Fitting a minibinder to a Sulfitobacter STAS domain

A site built from helices and loops, with aliphatic and methionine side chains lying among polar groups, poses a chemical problem: a binder must cover the greasy surface without stranding polar atoms away from water. The target here was a STAS domain-containing protein from Sulfitobacter, and its partner was a helical minibinder of 93 residues. All structures, and all judgments of whether a change strengthened, weakened or preserved binding, were computed rather than measured.

Target sequence: MAETLSLEGKLDLSAVPQLHDDLMACAGKDVIVSLAKVTQLGALCAQTLIAAANSARAGGHDFTLAEPSDRVLGQLAAMGMTPEMIMEGSE

Starting binder: SSAPEEAVRIFAKQALKMASRFDDPDPEVIRRLGRLLKAMFSEFAESEDASLLAELKKQIAKRFGSEPPEDPGDLLRQIVSFAKSNGDFSFLA

Predicted starting complex, target first:
């Protein structure tokens, strides 16, 4: 059964340690990361999500990013990324 | 450790892991990694908390054994050069 991690608010530099800890707590499971309440996604938090997705795939687990806003999609695009690229672990 | 110090350690690990991919022959992958790394560094440098940049310099000095450059662009280039010179990026996993 997949675990759901609901993120919210401004995911900037100061949010990195808590995000990292939250993702580590989901290690070894299929995880759905809901971005529905996320208002901003900074580059360091995006890379933290990428690292978690890569770790999940290495362990044989699914990593899903759900419900990104248009603003979050634009922020990822500015970094050359899409949610699909993160979920597939191409990085 | 404090939240700012932990963010710096995560950033340093992620930046070194990203730098390990710069020798990928696909030019578009290299450009994407460069944009992401530049965005990560810029977000860090734009922080109002000057202690974050000082902590990053401390982590780099620890790994290089010498004082890092003051210019942020030179620091980024040094991180990339360090990862490539050591030839071993597995410590970032």

The first variant, A39V/F44N, came out behind the starting design in the prediction. It enlarged one side chain of binder helix 2 and swapped an aromatic ring for an amide. Neither design could be placed reliably on the target, so contacts offered no explanation.

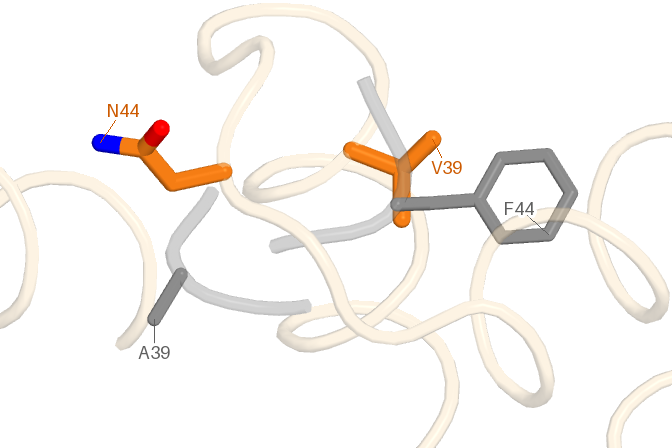
A39V/F44N, with the old binder laid onto the new pose and no target residue near enough to draw; close-ups show old side chains gray, new ones orange and target residues blue. Here and below, any dashes link polar atoms that lie close in one sampled model; the text follows the consensus of the predictions, so the two can differ.

E43S, also in helix 2, was inferior to the start by the score. A carboxylate gave way to a short hydroxyl side chain, and the binding mode remained uncertain.

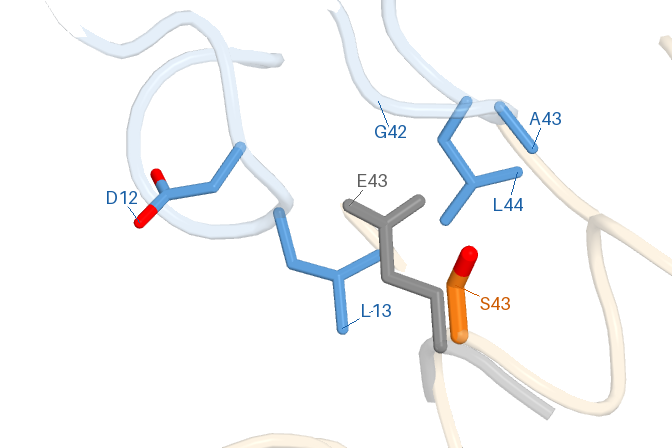
E43S with target D12, L13, G42, A43 and L44.

E43Y was expected to hurt as well. A large aromatic side chain likewise produced no dependable pose, and the start remained the running best.

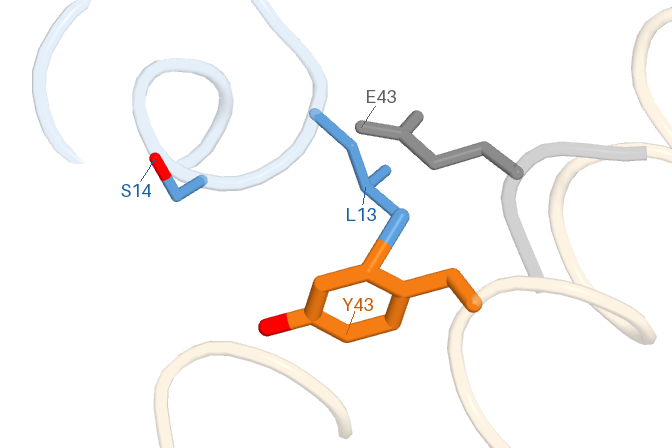
E43Y with target L13 and S14, the old binder laid onto the new pose.

A7T, in helix 1, came out far ahead and was carried forward. The binder now had a well-defined pose, in which its T7 rested against target L13 and V16. Threonine adds a methyl and a hydroxyl to alanine, and the extra bulk probably filled space beside these aliphatic residues.

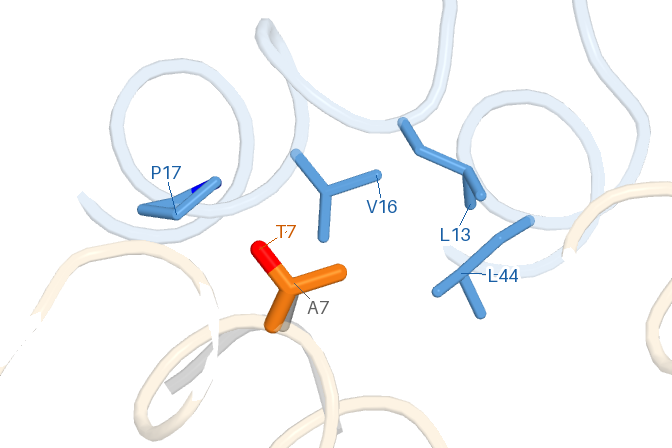
A7T with target L13, V16, P17 and L44.

V29R/A39L, both in helix 2, was superior by the score and became the running best. Binder V29 had made no lasting contact, whereas R29 reached target S90 and hydrogen-bonded to the backbone of G89. Binder A39 had only grazed target A43 and M79, while L39 packed against M79, a natural partner for leucine. Elsewhere, binder Q14 and R32 gained contacts and F11 and E43 lost some packing. Either change, or both, could have supplied the benefit.

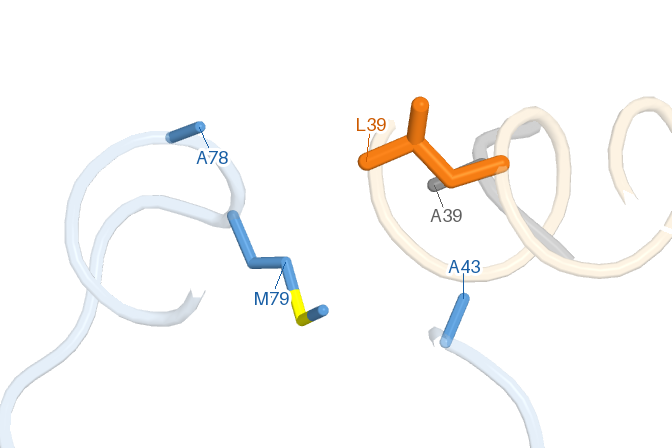
A39L with target A43, A78 and M79.

E6L/S66V was about level with the running best and was not kept. In helix 1, binder E6 had lain against target P17, near the like charge of D21. Leucine kept the proline contact and removed that charge pairing, which suggested that the repulsion cost little. Binder loop position 66 had no regular contact in either form.

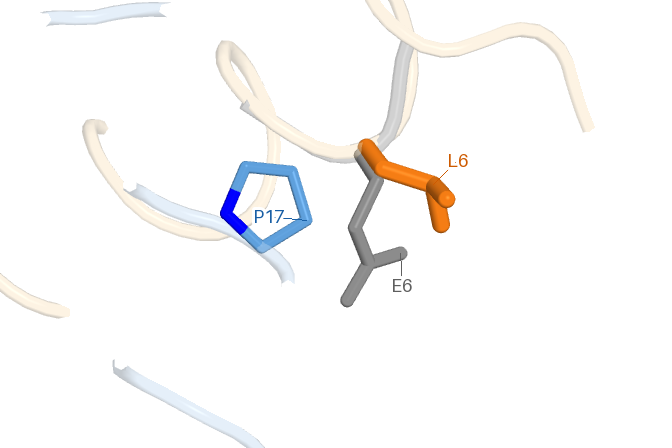
E6L with target P17.

R29P/E43I fell far behind in the prediction, and the pose became unreliable. Binder R29 had held target G89 and S90. Binder E43 had packed against target L13 and G42 and hydrogen-bonded to the backbone of A43 and L44. An isoleucine side chain cannot make those bonds, and proline lacks arginine's reach and can disturb a helix, so both changes were plausible causes.

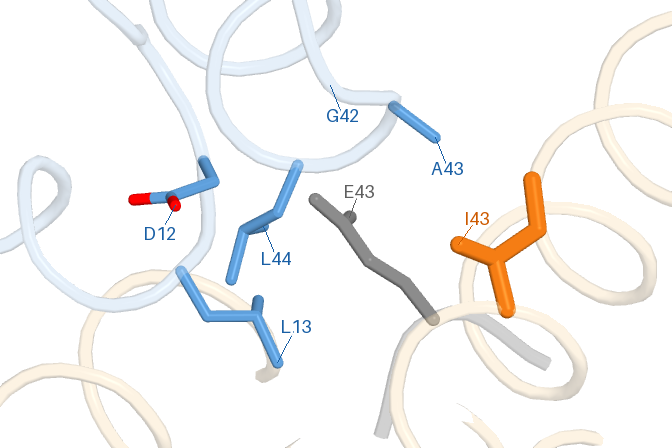
E43I with target D12, L13, G42, A43 and L44, the variant laid onto the earlier pose.

Q14L/L36V was inferior by the score. In helix 1, binder Q14 had touched target L44 and hydrogen-bonded to Q47, while leucine kept only packing with Q47. In helix 2, the shorter V36 retained target Q47 and M79 but no longer reached A43. Binder M18 and R29 also lost contacts, and the cost could not be assigned to either change.

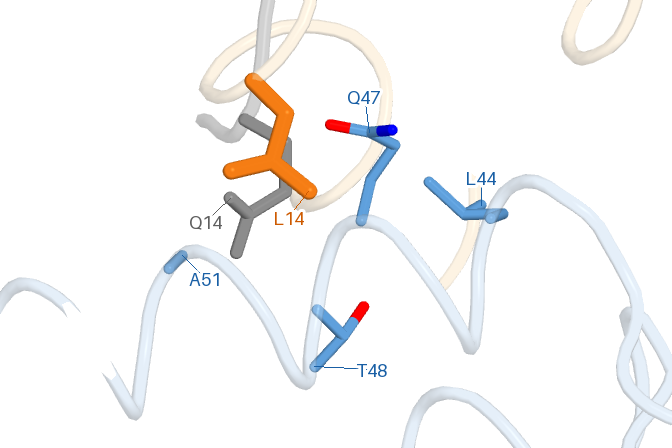
Q14L with target L44, Q47, T48 and A51.

F64L, in helix 3, left the prediction essentially unchanged and was set aside. Neither side chain engaged the target consistently, and the binder apparently tolerated a smaller hydrophobic residue there.

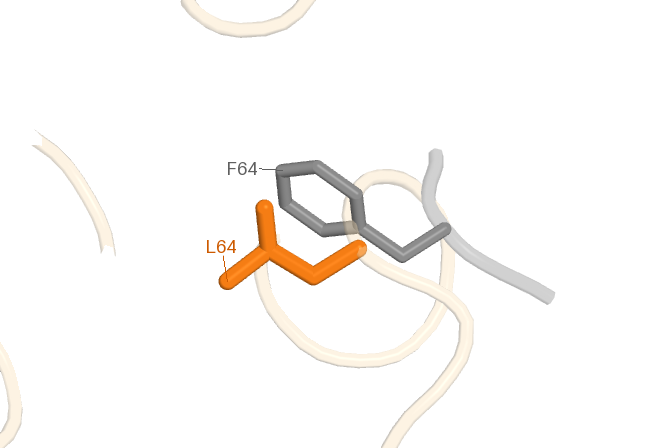
F64L, with no target residue near enough to draw.

Q14L alone roughly tied with the running best and was not adopted. Leucine lay against target Q47 and T48, giving up the hydrogen bond to Q47, while binder F11 picked up target L44. New packing may have offset that bond and the contacts lost by binder T7 and R29. The earlier setback with Q14L/L36V therefore seemed to involve L36V, alone or in combination.

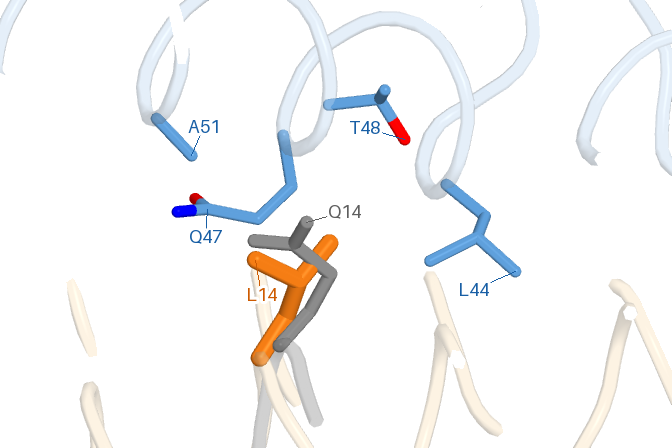
Q14L as a single change, with target L44, Q47, T48 and A51.

R32I, in helix 2, was expected to hurt. Arginine had stretched along target G80 and M85 and hydrogen-bonded to the backbone of S90, whereas isoleucine merely brushed M79, G80, M81 and M85. Binder R29 and R35 lost their bonds to the target backbone too, although binder R21 gained a hydrogen bond to target S90. This region seemed to suit a long side chain with a donor at its tip.

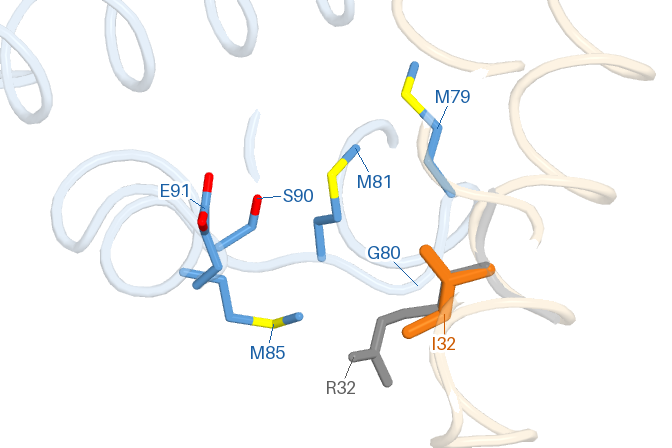
R32I with target M79, G80, M81, M85, S90 and E91.

K17L, in helix 1, made no clear difference by the score and was dropped. Lysine and leucine both only skimmed target A51, so a greasier side chain probably had little to bury.

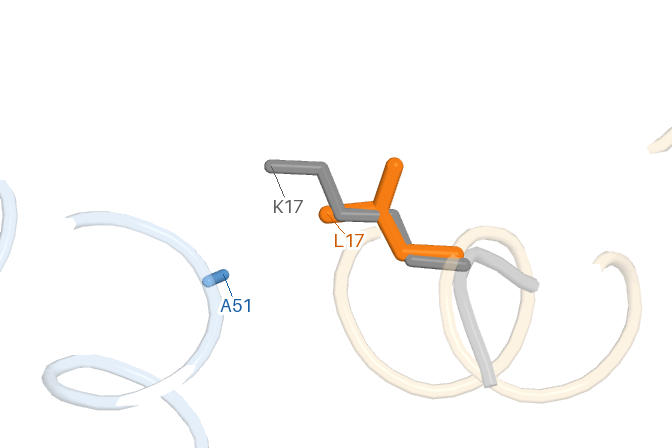
K17L with target A51.

L36V/L75F came out ahead in the prediction and became the running best. Binder L36 had contacted target A43, Q47 and M79, while V36 kept only M79. Position 75, in binder helix 4, had no stable target contact before or after. Binder F11 replaced Q14 against target L44, and binder R29 traded its bond to target G89 for packing with E91, which lost its salt bridge to binder R21. These shifts did not clearly explain the gain. Since L36V had also appeared in an inferior variant, F75 may have helped through the binder's own packing, but it was never tested alone.

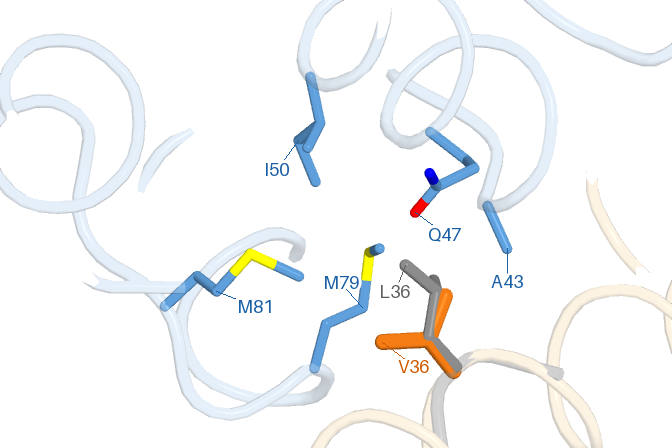
L36V with target A43, Q47, I50, M79 and M81.

I10V, in helix 1, was far inferior by the score. Both side chains packed against target V16 and H20, so the contact partners did not account for so large a drop. One possibility was that isoleucine's extra carbon made the fit much closer.

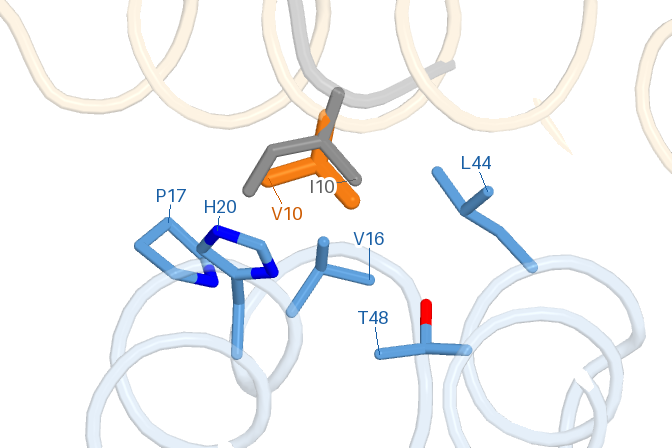
I10V with target V16, P17, H20, L44 and T48.

L39P/M40L was expected to hurt greatly. Binder P39 gave up the packing with target M79 and only grazed A43. Binder M40 had spanned target A43, L44 and Q47, but leucine missed Q47. Proline within helix 2 probably distorted it, which would fit the packing also lost by binder R29 and R32, though the two changes were not separated.

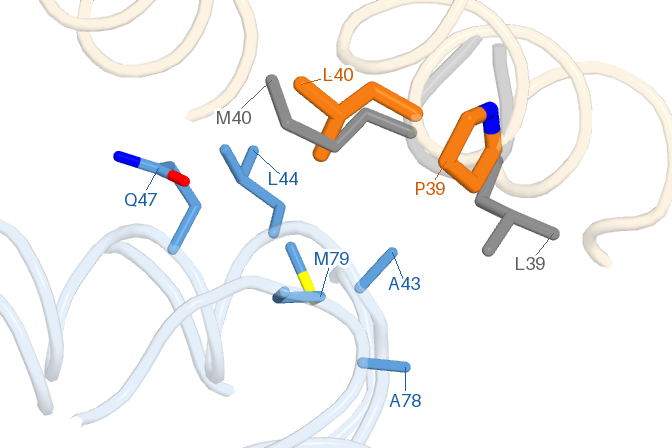
L39P/M40L with target A43, L44, Q47, A78 and M79.

R29Y/L52M came out far behind. Tyrosine lost the contact that binder R29 had made with target E91, and binder R32 lost its bond to the backbone of target S90. In helix 3, M52 kept leucine's contact with target L13 and added S14. Removing a positive charge beside the target's acidic end was a plausible cause, but the methionine could not be cleared.

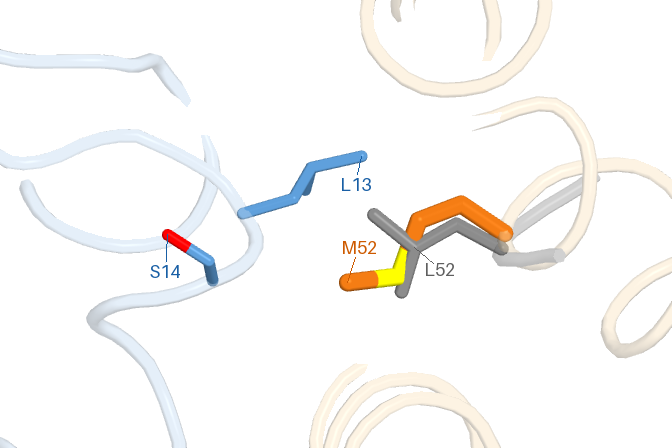
L52M with target L13 and S14.

V36I/E43K was far inferior by the score and left no trustworthy pose. Binder V36 had touched target M79, and binder E43 had bonded to the backbone of target A43 and L44. Lysine reverses the charge and cannot accept hydrogen bonds from backbone amides. It was the likelier culprit, since every variant that replaced E43 had fallen behind, though V36I may have contributed.

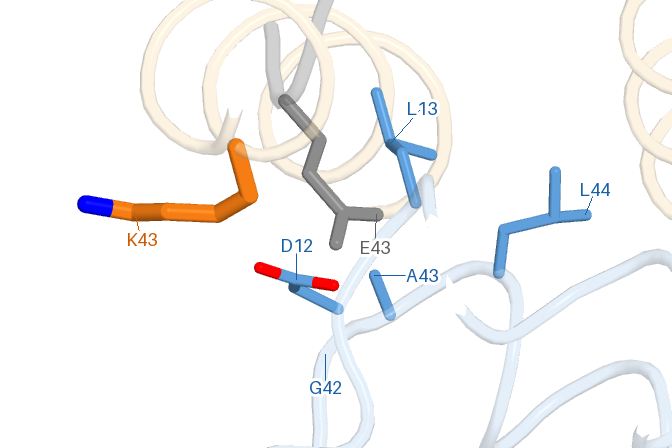
E43K with target D12, L13, G42, A43 and L44, the variant laid onto the earlier pose.

R21K/S47E finished far behind in the prediction. In helix 1, binder R21 had lightly touched target E91, and lysine brushed N54 and E91. Binder loop residue 47 skimmed target L13 in both forms. Such faint contacts explained little, and the effect may have been indirect: binder R32 lost its hold on target M85 and S90, and binder E6 came near the like charge of target D21.

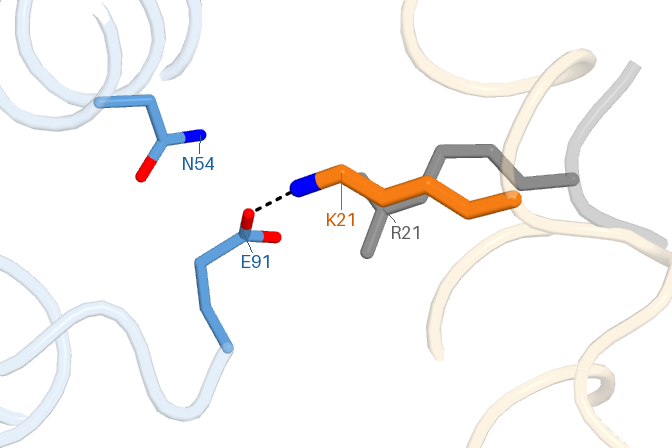
R21K with target N54 and E91.

The best design overall was thus the one made by L36V/L75F, carrying A7T/V29R/L36V/A39L/L75F. It was far superior to the start by the score, and its interface was modelled with confidence.

Final binder: SSAPEETVRIFAKQALKMASRFDDPDPERIRRLGRVLKLMFSEFAESEDASLLAELKKQIAKRFGSEPPEDPGDFLRQIVSFAKSNGDFSFLA

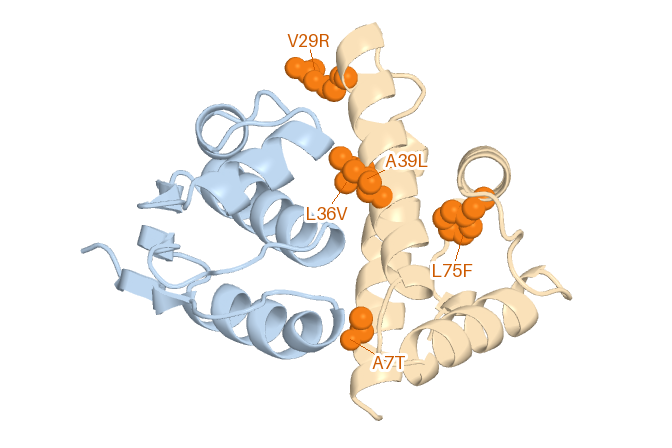
The final complex, with the target pale blue, the binder pale orange and side chains that differ from the start as orange spheres.

Against this target, the predictions favored a largely hydrophobic face on binder helices 1 and 2. Helix 1 did best with threonine at 7 against target L13, V16 and P17, and isoleucine at 10 against V16 and H20, both supported by single changes. Binder V36 and L39 covered target M79, binder F11 and M40 met target L44, and binder F44 and L52 met target L13. The favored polar anchors were glutamate at binder 43, accepting hydrogen bonds from the backbone of target A43 and L44, and arginine at binder 32 and, less certainly, 29, reaching the target's C-terminal residues.

The predictions argued against shortening binder residue 10 or replacing E43 or R32 and, from paired changes only, against proline in helix 2 or R21K with S47E. Leucine at binder positions 6, 14, 17 or 64 was tolerated but brought no predicted gain in binding.